Engineer: The target is a PTS EIIB type-2 domain-containing protein: MNILTVCGMGSGSSLILKMNVDEILEAEGRDAEVEACDIGSVGAHSADLILATRDFKDPLEEYSVDKIFLGNVVDKVAIKKELDKYFEGKGN

The starting nanobody, numbered sequentially along its chain, is: EVQLVESGGGLVKPGGSLRLSCAASGFTFSDEIMFWFRQAPGKEREFVSAINTRGRTLYADSVKGRFTISRDNAKNSLYLQMNSLRAEDTAVYYCVTQLFLDGEYGMYWGQGTLVTVSS

Backbone model:
């Protein structure tokens, strides 16, 4: 399973989010590949799930990939909660 | 009180090496992801490297292969070994962590240590 973390250009927020997601998945024993990218590079990636901040909702609308929008990329509790809901819906 | 104190910055010629250290206190160091960020004059802060609680590392493309992040949980210390330094590595380097304090998650920054790479 491929997860893409998306941020604005040059901000580093997608890398922070990637580190948090990697840690959560590792702690839960889930096997997923997480990549970070800027909003301008999303079309160059293949992903099953996108995580981004809410300000990217409109630019990401054109992609049919499942999406989770977060308020805060360092809020590990909120990120875990959204990931757990997603995987529960997938039967994981 | 959360404290992150960087050291090891200085003046170095291109191709040289420096090792940065960060002494952490006021939180459980071993429970937290640690980061290095930097800010060059007139530019925004940028991600350099991170290391998670299990030792997994991540690097910005611009430093990959030249910089190595490490941690010593027994000493509450974070390190950045910087090799093959270039003029564009000139910046203030910050030790950073993310914490839940006062009802919200935030990023906590040290005072920074200046690295100057110049002929």
């Amino acid at each position: 399973m491929n997860i893409l973390t998306v941020c604005g250009m040059g901000s580093g927020s997608s890398l922070i989010l990637k580190m948090n997601v990697d840690e959560i998945l590792e702690a839960e024993g889930r096997d997923a590949e997480v990549e970070a990218c800027d909003i301008g590079s999303v079309g160059a990636h293949s992903a099953d799930l996108i995580l981004a901040t809410r300000d990217f909702k409109d630019p990401l609308e054109e992609y049919s990939v499942d999406k989770i929008f977060l308020g805060n990329v360092v809020d590990k509790v909120a990120i875990k909660k959204e990931l757990d809901k997603y995987f529960e819906g997938k039967g994981n | 009180e959360v404290q992150l104190v960087e050291s090891g910055g200085g003046l170095v010629k291109p191709g040289g090496s420096l090792r940065l250290s960060c002494a952490a206190s006021g939180f459980t160091f071993s429970d937290e992801i640690m980061f290095w960020f930097r800010q060059a004059p007139g530019k925004e802060r940028e991600f350099v490297s991170a290391i998670n609680t299990r030792g997994r590392t991540l690097y910005a493309d611009s430093v990959k292969g030249r910089f190595t992040i490490s941690r010593d949980n027994a000493k509450n210390s974070l390190y950045l070994q910087m090799n093959s330094l270039r003029a564009e590595d000139t910046a203030v380097y910050y030790c950073v962590t993310q914490l839940f304090l006062d009802g919200e998650y935030g990023m906590y920054w040290g005072q920074g240590t200046l690295v100057t790479v110049s002929s």

Analyst: All structures and binding effects here are computed predictions, not laboratory measurements.

Engineer: The first round is D31N in the binder's CDR1, where the aspartate only grazes target K76. How does its affinity compare with the starting design's?

Analyst: It is predicted to match closely. N31 has no lasting target contact, so this charge seems to matter little. The start remains the parent, the design each swap builds on.

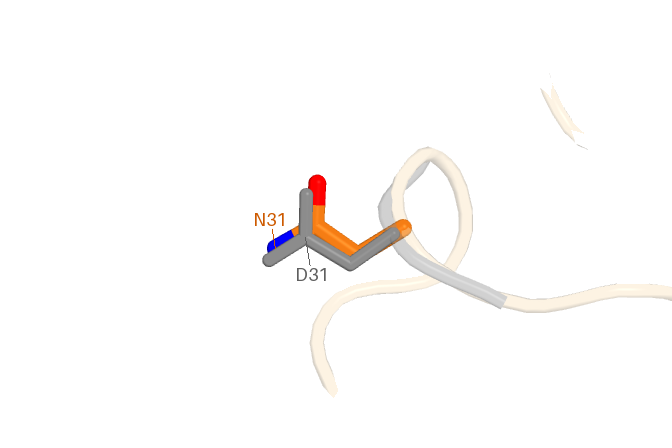
D31N, with the old side chain gray and the new one orange; target residues, blue in close-ups, are too distant to appear. The close-ups each come from a single predicted structure, whose polar contacts are dashed; the description keeps to bonds found in a majority of the models.

Engineer: In CDR2, R54 rests against target E26 and forms a salt bridge with it. Does R54T give better affinity?

Analyst: No, predicted affinity is about equal, and the parent stays. T54 hydrogen-bonds to E26, while binder R56 also loses its bridge to that glutamate. Those charge pairs appear replaceable.

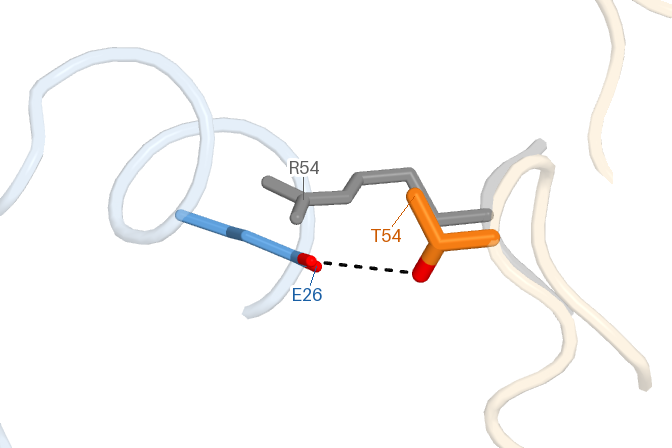
R54T beside target E26.

Engineer: Y105 in CDR3 lies against target V74, D75 and V77, with a backbone hydrogen bond to N72. Characterise the outcome of Y105H.

Analyst: Essentially unchanged binding is predicted, so tyrosine stays. Histidine loses V77 but keeps the other contacts and hydrogen-bonds to D75, which may compensate.

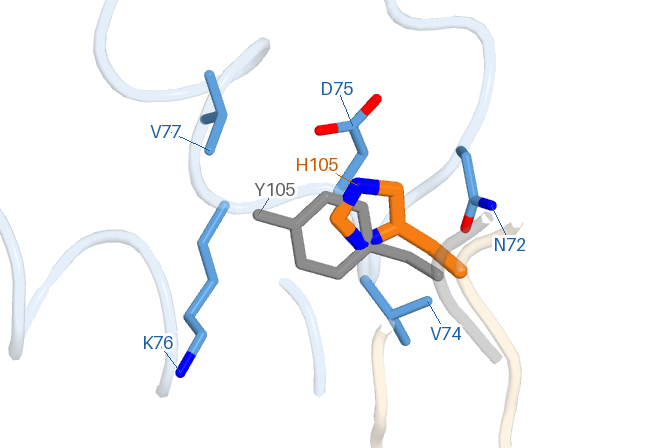
Y105H with target N72, V74, D75, K76 and V77.

Engineer: A50 in CDR2 touches M19 on a target helix. Is binding preserved with A50M?

Analyst: No, predicted binding is greatly reduced. The variant cannot be placed reliably on the target, so its contacts are unknown. Methionine probably needs more room than alanine's methyl group occupies.

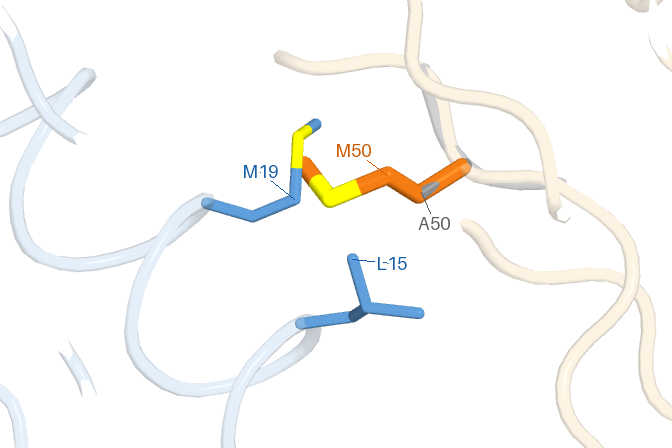
A50M laid onto the parent's pose, with target L15 and M19.

Engineer: T53 in CDR2 sits against target E23. How does T53A compare with the parent?

Analyst: They are close in predicted affinity, and the parent stays. Alanine has no steady contact, and the binder also loses R56's salt bridge to target E26 and Y105's backbone bond to target N72. None seems essential here.

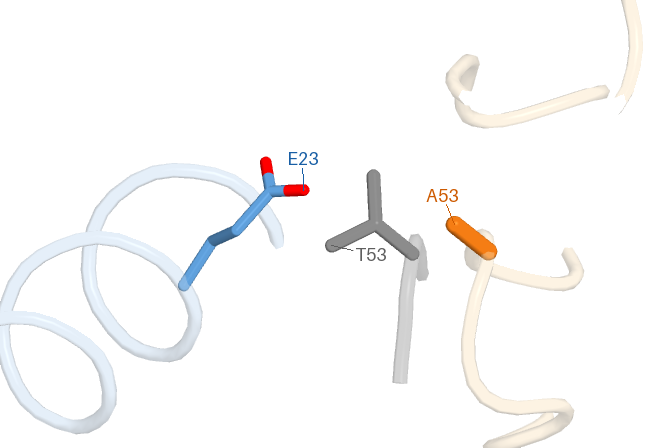
T53A beside target E23.

Engineer: Does T53I, at that same contact with target E23, give better affinity?

Analyst: No, about equal affinity is expected. Isoleucine only brushes E23, again suggesting that this parent depends little on the contact. Threonine stays.

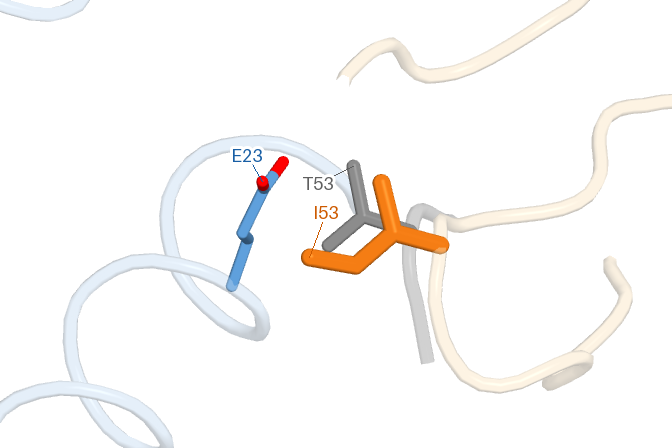
T53I beside target E23.

Engineer: L58 in CDR2 nestles against target L15, K18 and M19. Characterise the outcome of L58Y.

Analyst: Modelled binding is about unchanged, so leucine stays. Tyrosine keeps M19 and trades L15 and K18 for packing and a hydrogen bond with target D22. Binder F35 and F47 gain M19, while binder F37 loses target I16. The gains and losses plausibly cancel.

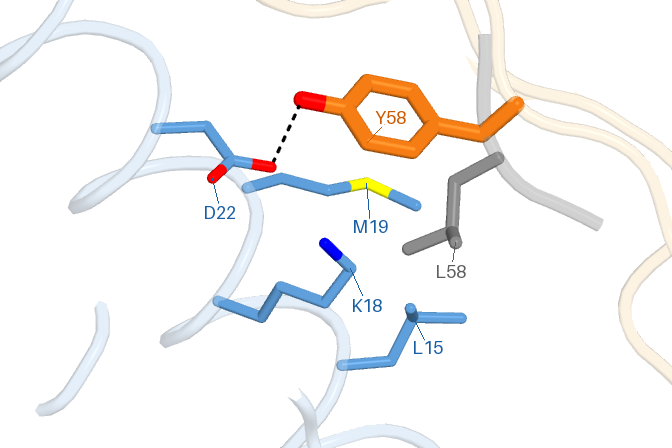
L58Y with target L15, K18, M19 and D22.

Engineer: R54F removes the CDR2 arginine paired with target E26. Is binding preserved?

Analyst: Preserved and improved, by prediction, so this becomes the parent. Phenylalanine lies against target E26 and A27. Covering that stretch of helix with a nonpolar ring seems worth more than a salt bridge that must compete with water.

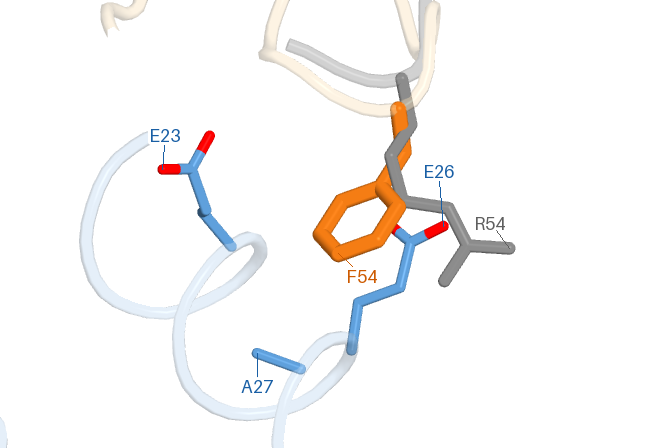
R54F with target E23, E26 and A27.

Engineer: In this parent, T53 touches target E23 and makes both backbone and side-chain hydrogen bonds to it. How does T53Y compare?

Analyst: Its predicted affinity falls far short, and no dependable binding position emerges. Since alanine and isoleucine are tolerated in the earlier parent, tyrosine's bulk is the likelier problem, though lost bonds could contribute.

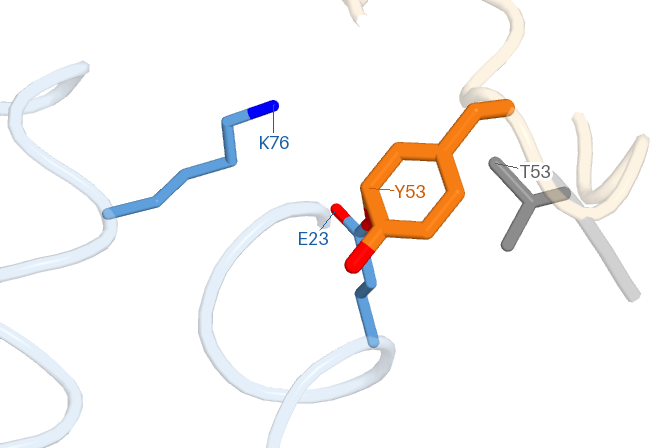
T53Y with target E23 and K76.

Engineer: Does A50Y, replacing the CDR2 methyl group against target M19, give better affinity?

Analyst: No, far poorer affinity is predicted. There is no trustworthy complex to inspect, but the result, like methionine's, suggests a cramped site.

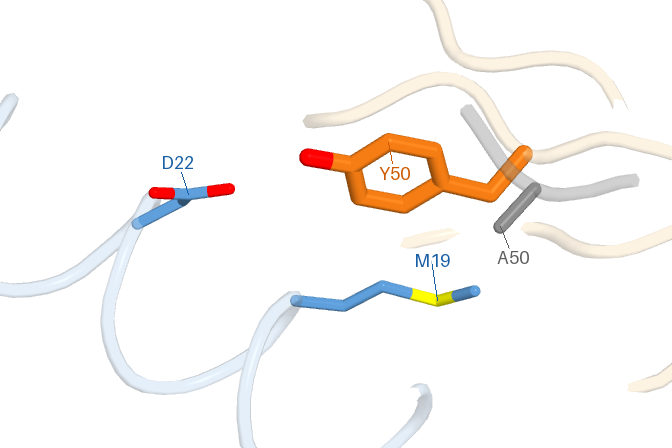
A50Y with target M19 and D22.

Engineer: I33 in CDR1 spans target M19, N20 and E23. Characterise the outcome of I33N.

Analyst: Impaired binding is predicted. Asparagine keeps M19 and hydrogen-bonds to N20 and E23, while binder F47 and N52 gain contact with target G12 and M19, respectively. However, binder E32 loses its salt bridge to target K76, and binder N52 and T53 lose hydrogen bonds to target E26 and E23. The new bonds probably cannot repay those losses and the cost of stripping water from an amide.

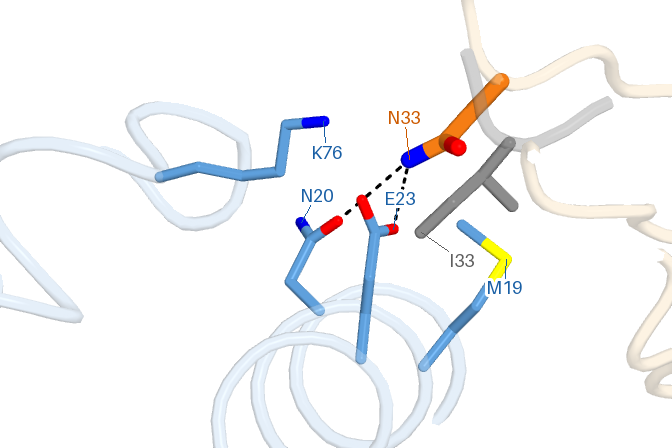
I33N with target M19, N20, E23 and K76.

Engineer: Is binding preserved with I33L, at the same patch of target M19, N20 and E23?

Analyst: Yes, predicted binding is essentially preserved. Leucine reaches the same residues, suggesting that hydrophobic character matters more than exact branching. The parent keeps isoleucine.

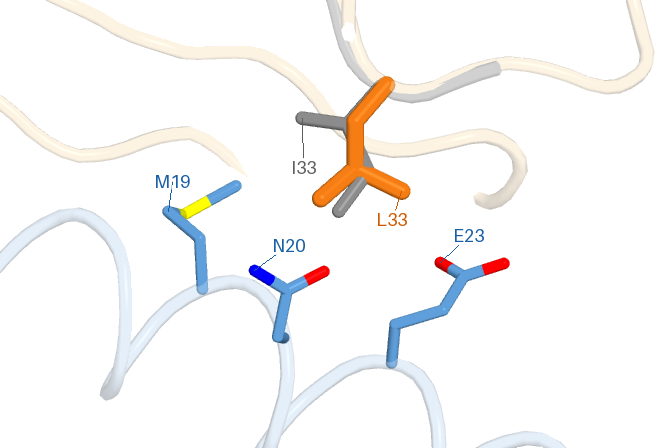
I33L with target M19, N20 and E23.

Engineer: G106 in CDR3 only skims target V74. How does G106I compare with the parent?

Analyst: It far outperforms it in predicted affinity and joins F54 in the new parent. Isoleucine also only skims V74, so the contacts do not explain the gain. Replacing flexible glycine might steady the loop.

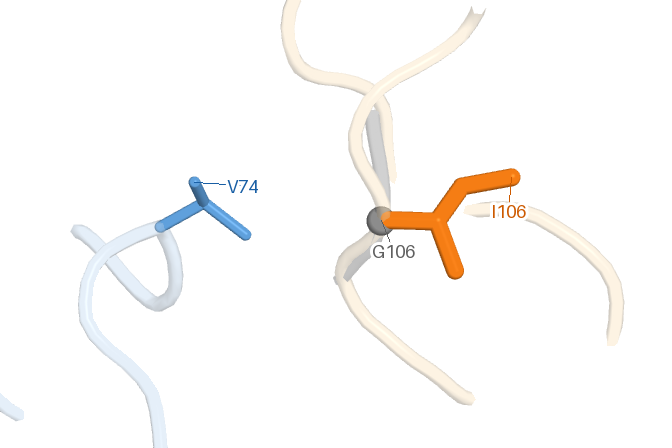
G106I beside target V74.

Engineer: Binder F54 now covers target E23, E26 and A27. Does swapping back, F54R, give better affinity?

Analyst: No, predicted affinity is poorer, so F54 stays. Arginine restores the E26 salt bridge but gives up E23 and A27, and binder R56 loses target D22. Broader packing again seems to outweigh charge pairing.

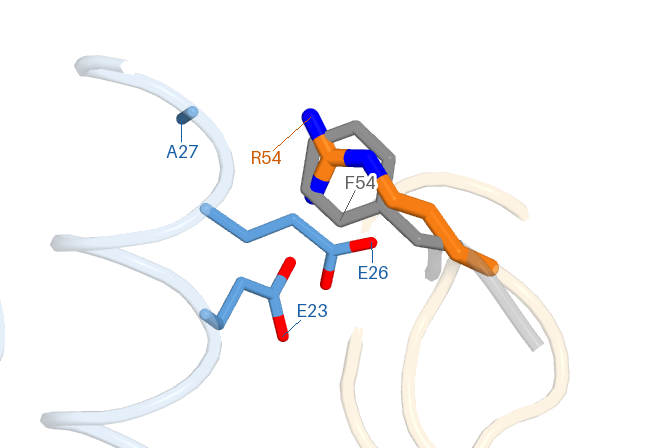
F54R with target E23, E26 and A27.

Engineer: N52 in CDR2 hydrogen-bonds to target E26. Characterise the outcome of N52E.

Analyst: Severely impaired binding is predicted, with no reliable placement on the target. Glutamate lacks the amide's hydrogen-bond donor and is probably repelled by the target's acidic D22, E23 and E26.

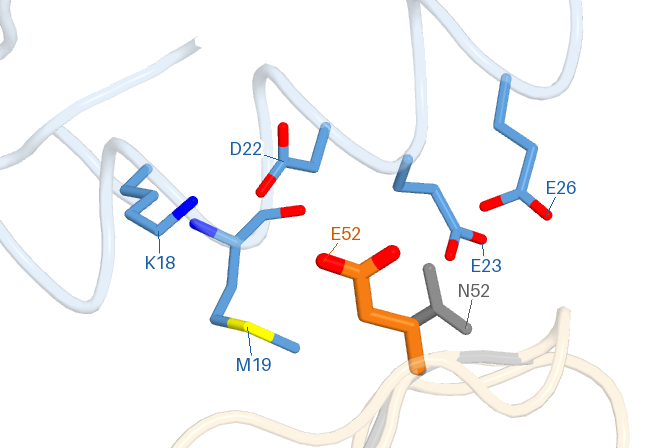
N52E laid onto the parent's pose, with target K18, M19, D22, E23 and E26.

Engineer: L58F replaces the CDR2 leucine against target L15, K18 and M19. Is binding preserved?

Analyst: No, it is predicted to drop sharply. Phenylalanine keeps only M19. Binder F47 gains M19 too, but binder F37, N52 and R56 lose their respective links to target I16, E26 and D22. A ring may fit poorly here, with tyrosine's bond to D22 compensating in the earlier round, although the parents differ.

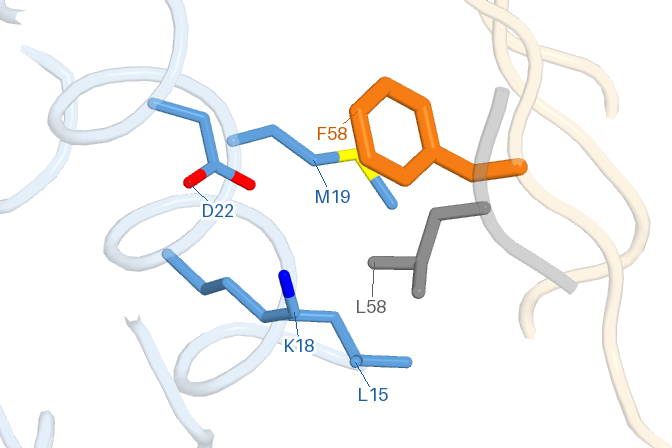
L58F with target L15, K18, M19 and D22.

Engineer: R56 in CDR2 touches target D22 and forms a salt bridge with E26. How does R56T compare with the parent?

Analyst: It matches closely in computed affinity, and R56 stays. Threonine hydrogen-bonds to E26, so a neutral polar partner appears sufficient.

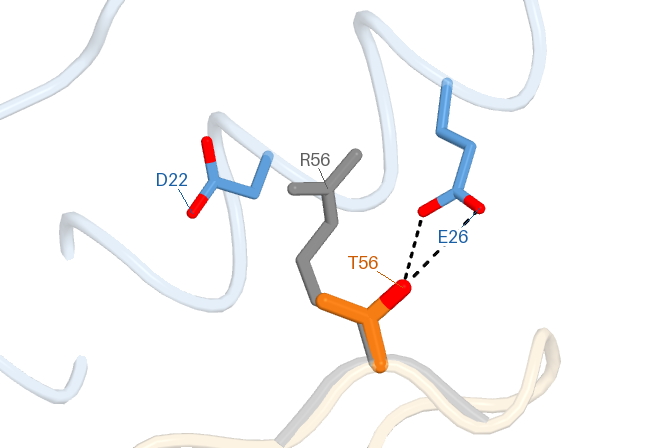
R56T with target D22 and E26.

Engineer: Binder Y105 still meets target V74, D75 and V77, with its backbone bond to N72. Does Y105W give better affinity?

Analyst: Yes, better affinity is predicted, making this the parent. Tryptophan keeps those contacts and adds target K76, probably because its larger ring system covers more surface.

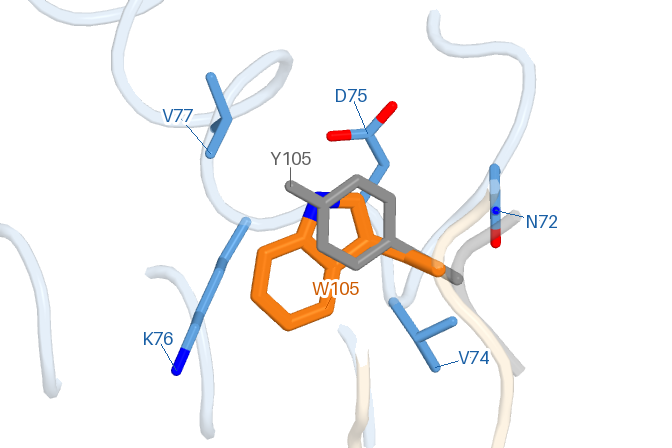
Y105W with target N72, V74, D75, K76 and V77.

Engineer: A50V modestly enlarges the CDR2 alanine against target M19. Characterise the outcome.

Analyst: Predicted binding is heavily impaired. Valine still touches M19, but binder N52 loses its bond to target E26, T53 its backbone bond to target E23, and R56 its contact with target D22. Even a little extra bulk seems to displace CDR2.

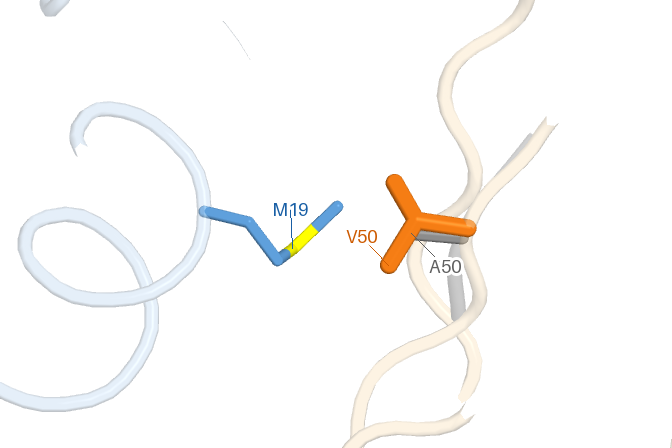
A50V beside target M19.

Engineer: Which design is best overall?

Analyst: The one carrying R54F, Y105W and G106I, which has a confidently modelled interface and is predicted to bind far better than the start: EVQLVESGGGLVKPGGSLRLSCAASGFTFSDEIMFWFRQAPGKEREFVSAINTFGRTLYADSVKGRFTISRDNAKNSLYLQMNSLRAEDTAVYYCVTQLFLDGEWIMYWGQGTLVTVSS

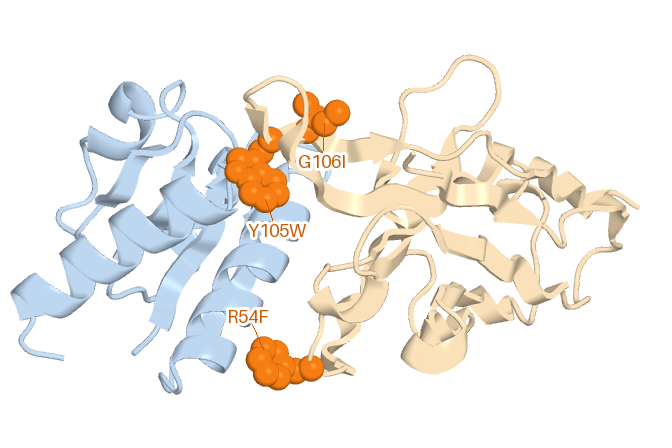
The whole final complex, with the target pale blue, the binder pale orange and the side chains changed by R54F, Y105W and G106I as orange spheres.

Engineer: What does this target want from a binder?

Analyst: The predictions favor snug nonpolar packing around target M19: alanine at binder position 50, isoleucine or leucine at 33, and leucine at 58, where tyrosine is also tolerated. Binder F35, F37 and F47 extend that packing over target L15 and I16, though no swap tests them.

Near target E23 and E26, they favor the binder's hydrogen-bonding N52, a small or medium residue at 53 and phenylalanine at 54, with either arginine or threonine at 56. Around target V74, they favor tryptophan at binder 105 and isoleucine at 106. Binder Q98 and M107 also touch V74, and binder E32 pairs with target K76, all untested.

The things to avoid in the binder, by these predictions, are anything larger than alanine at 50, negative charge at 52, tyrosine's bulk at 53, phenylalanine at 58 and a polar amide at 33.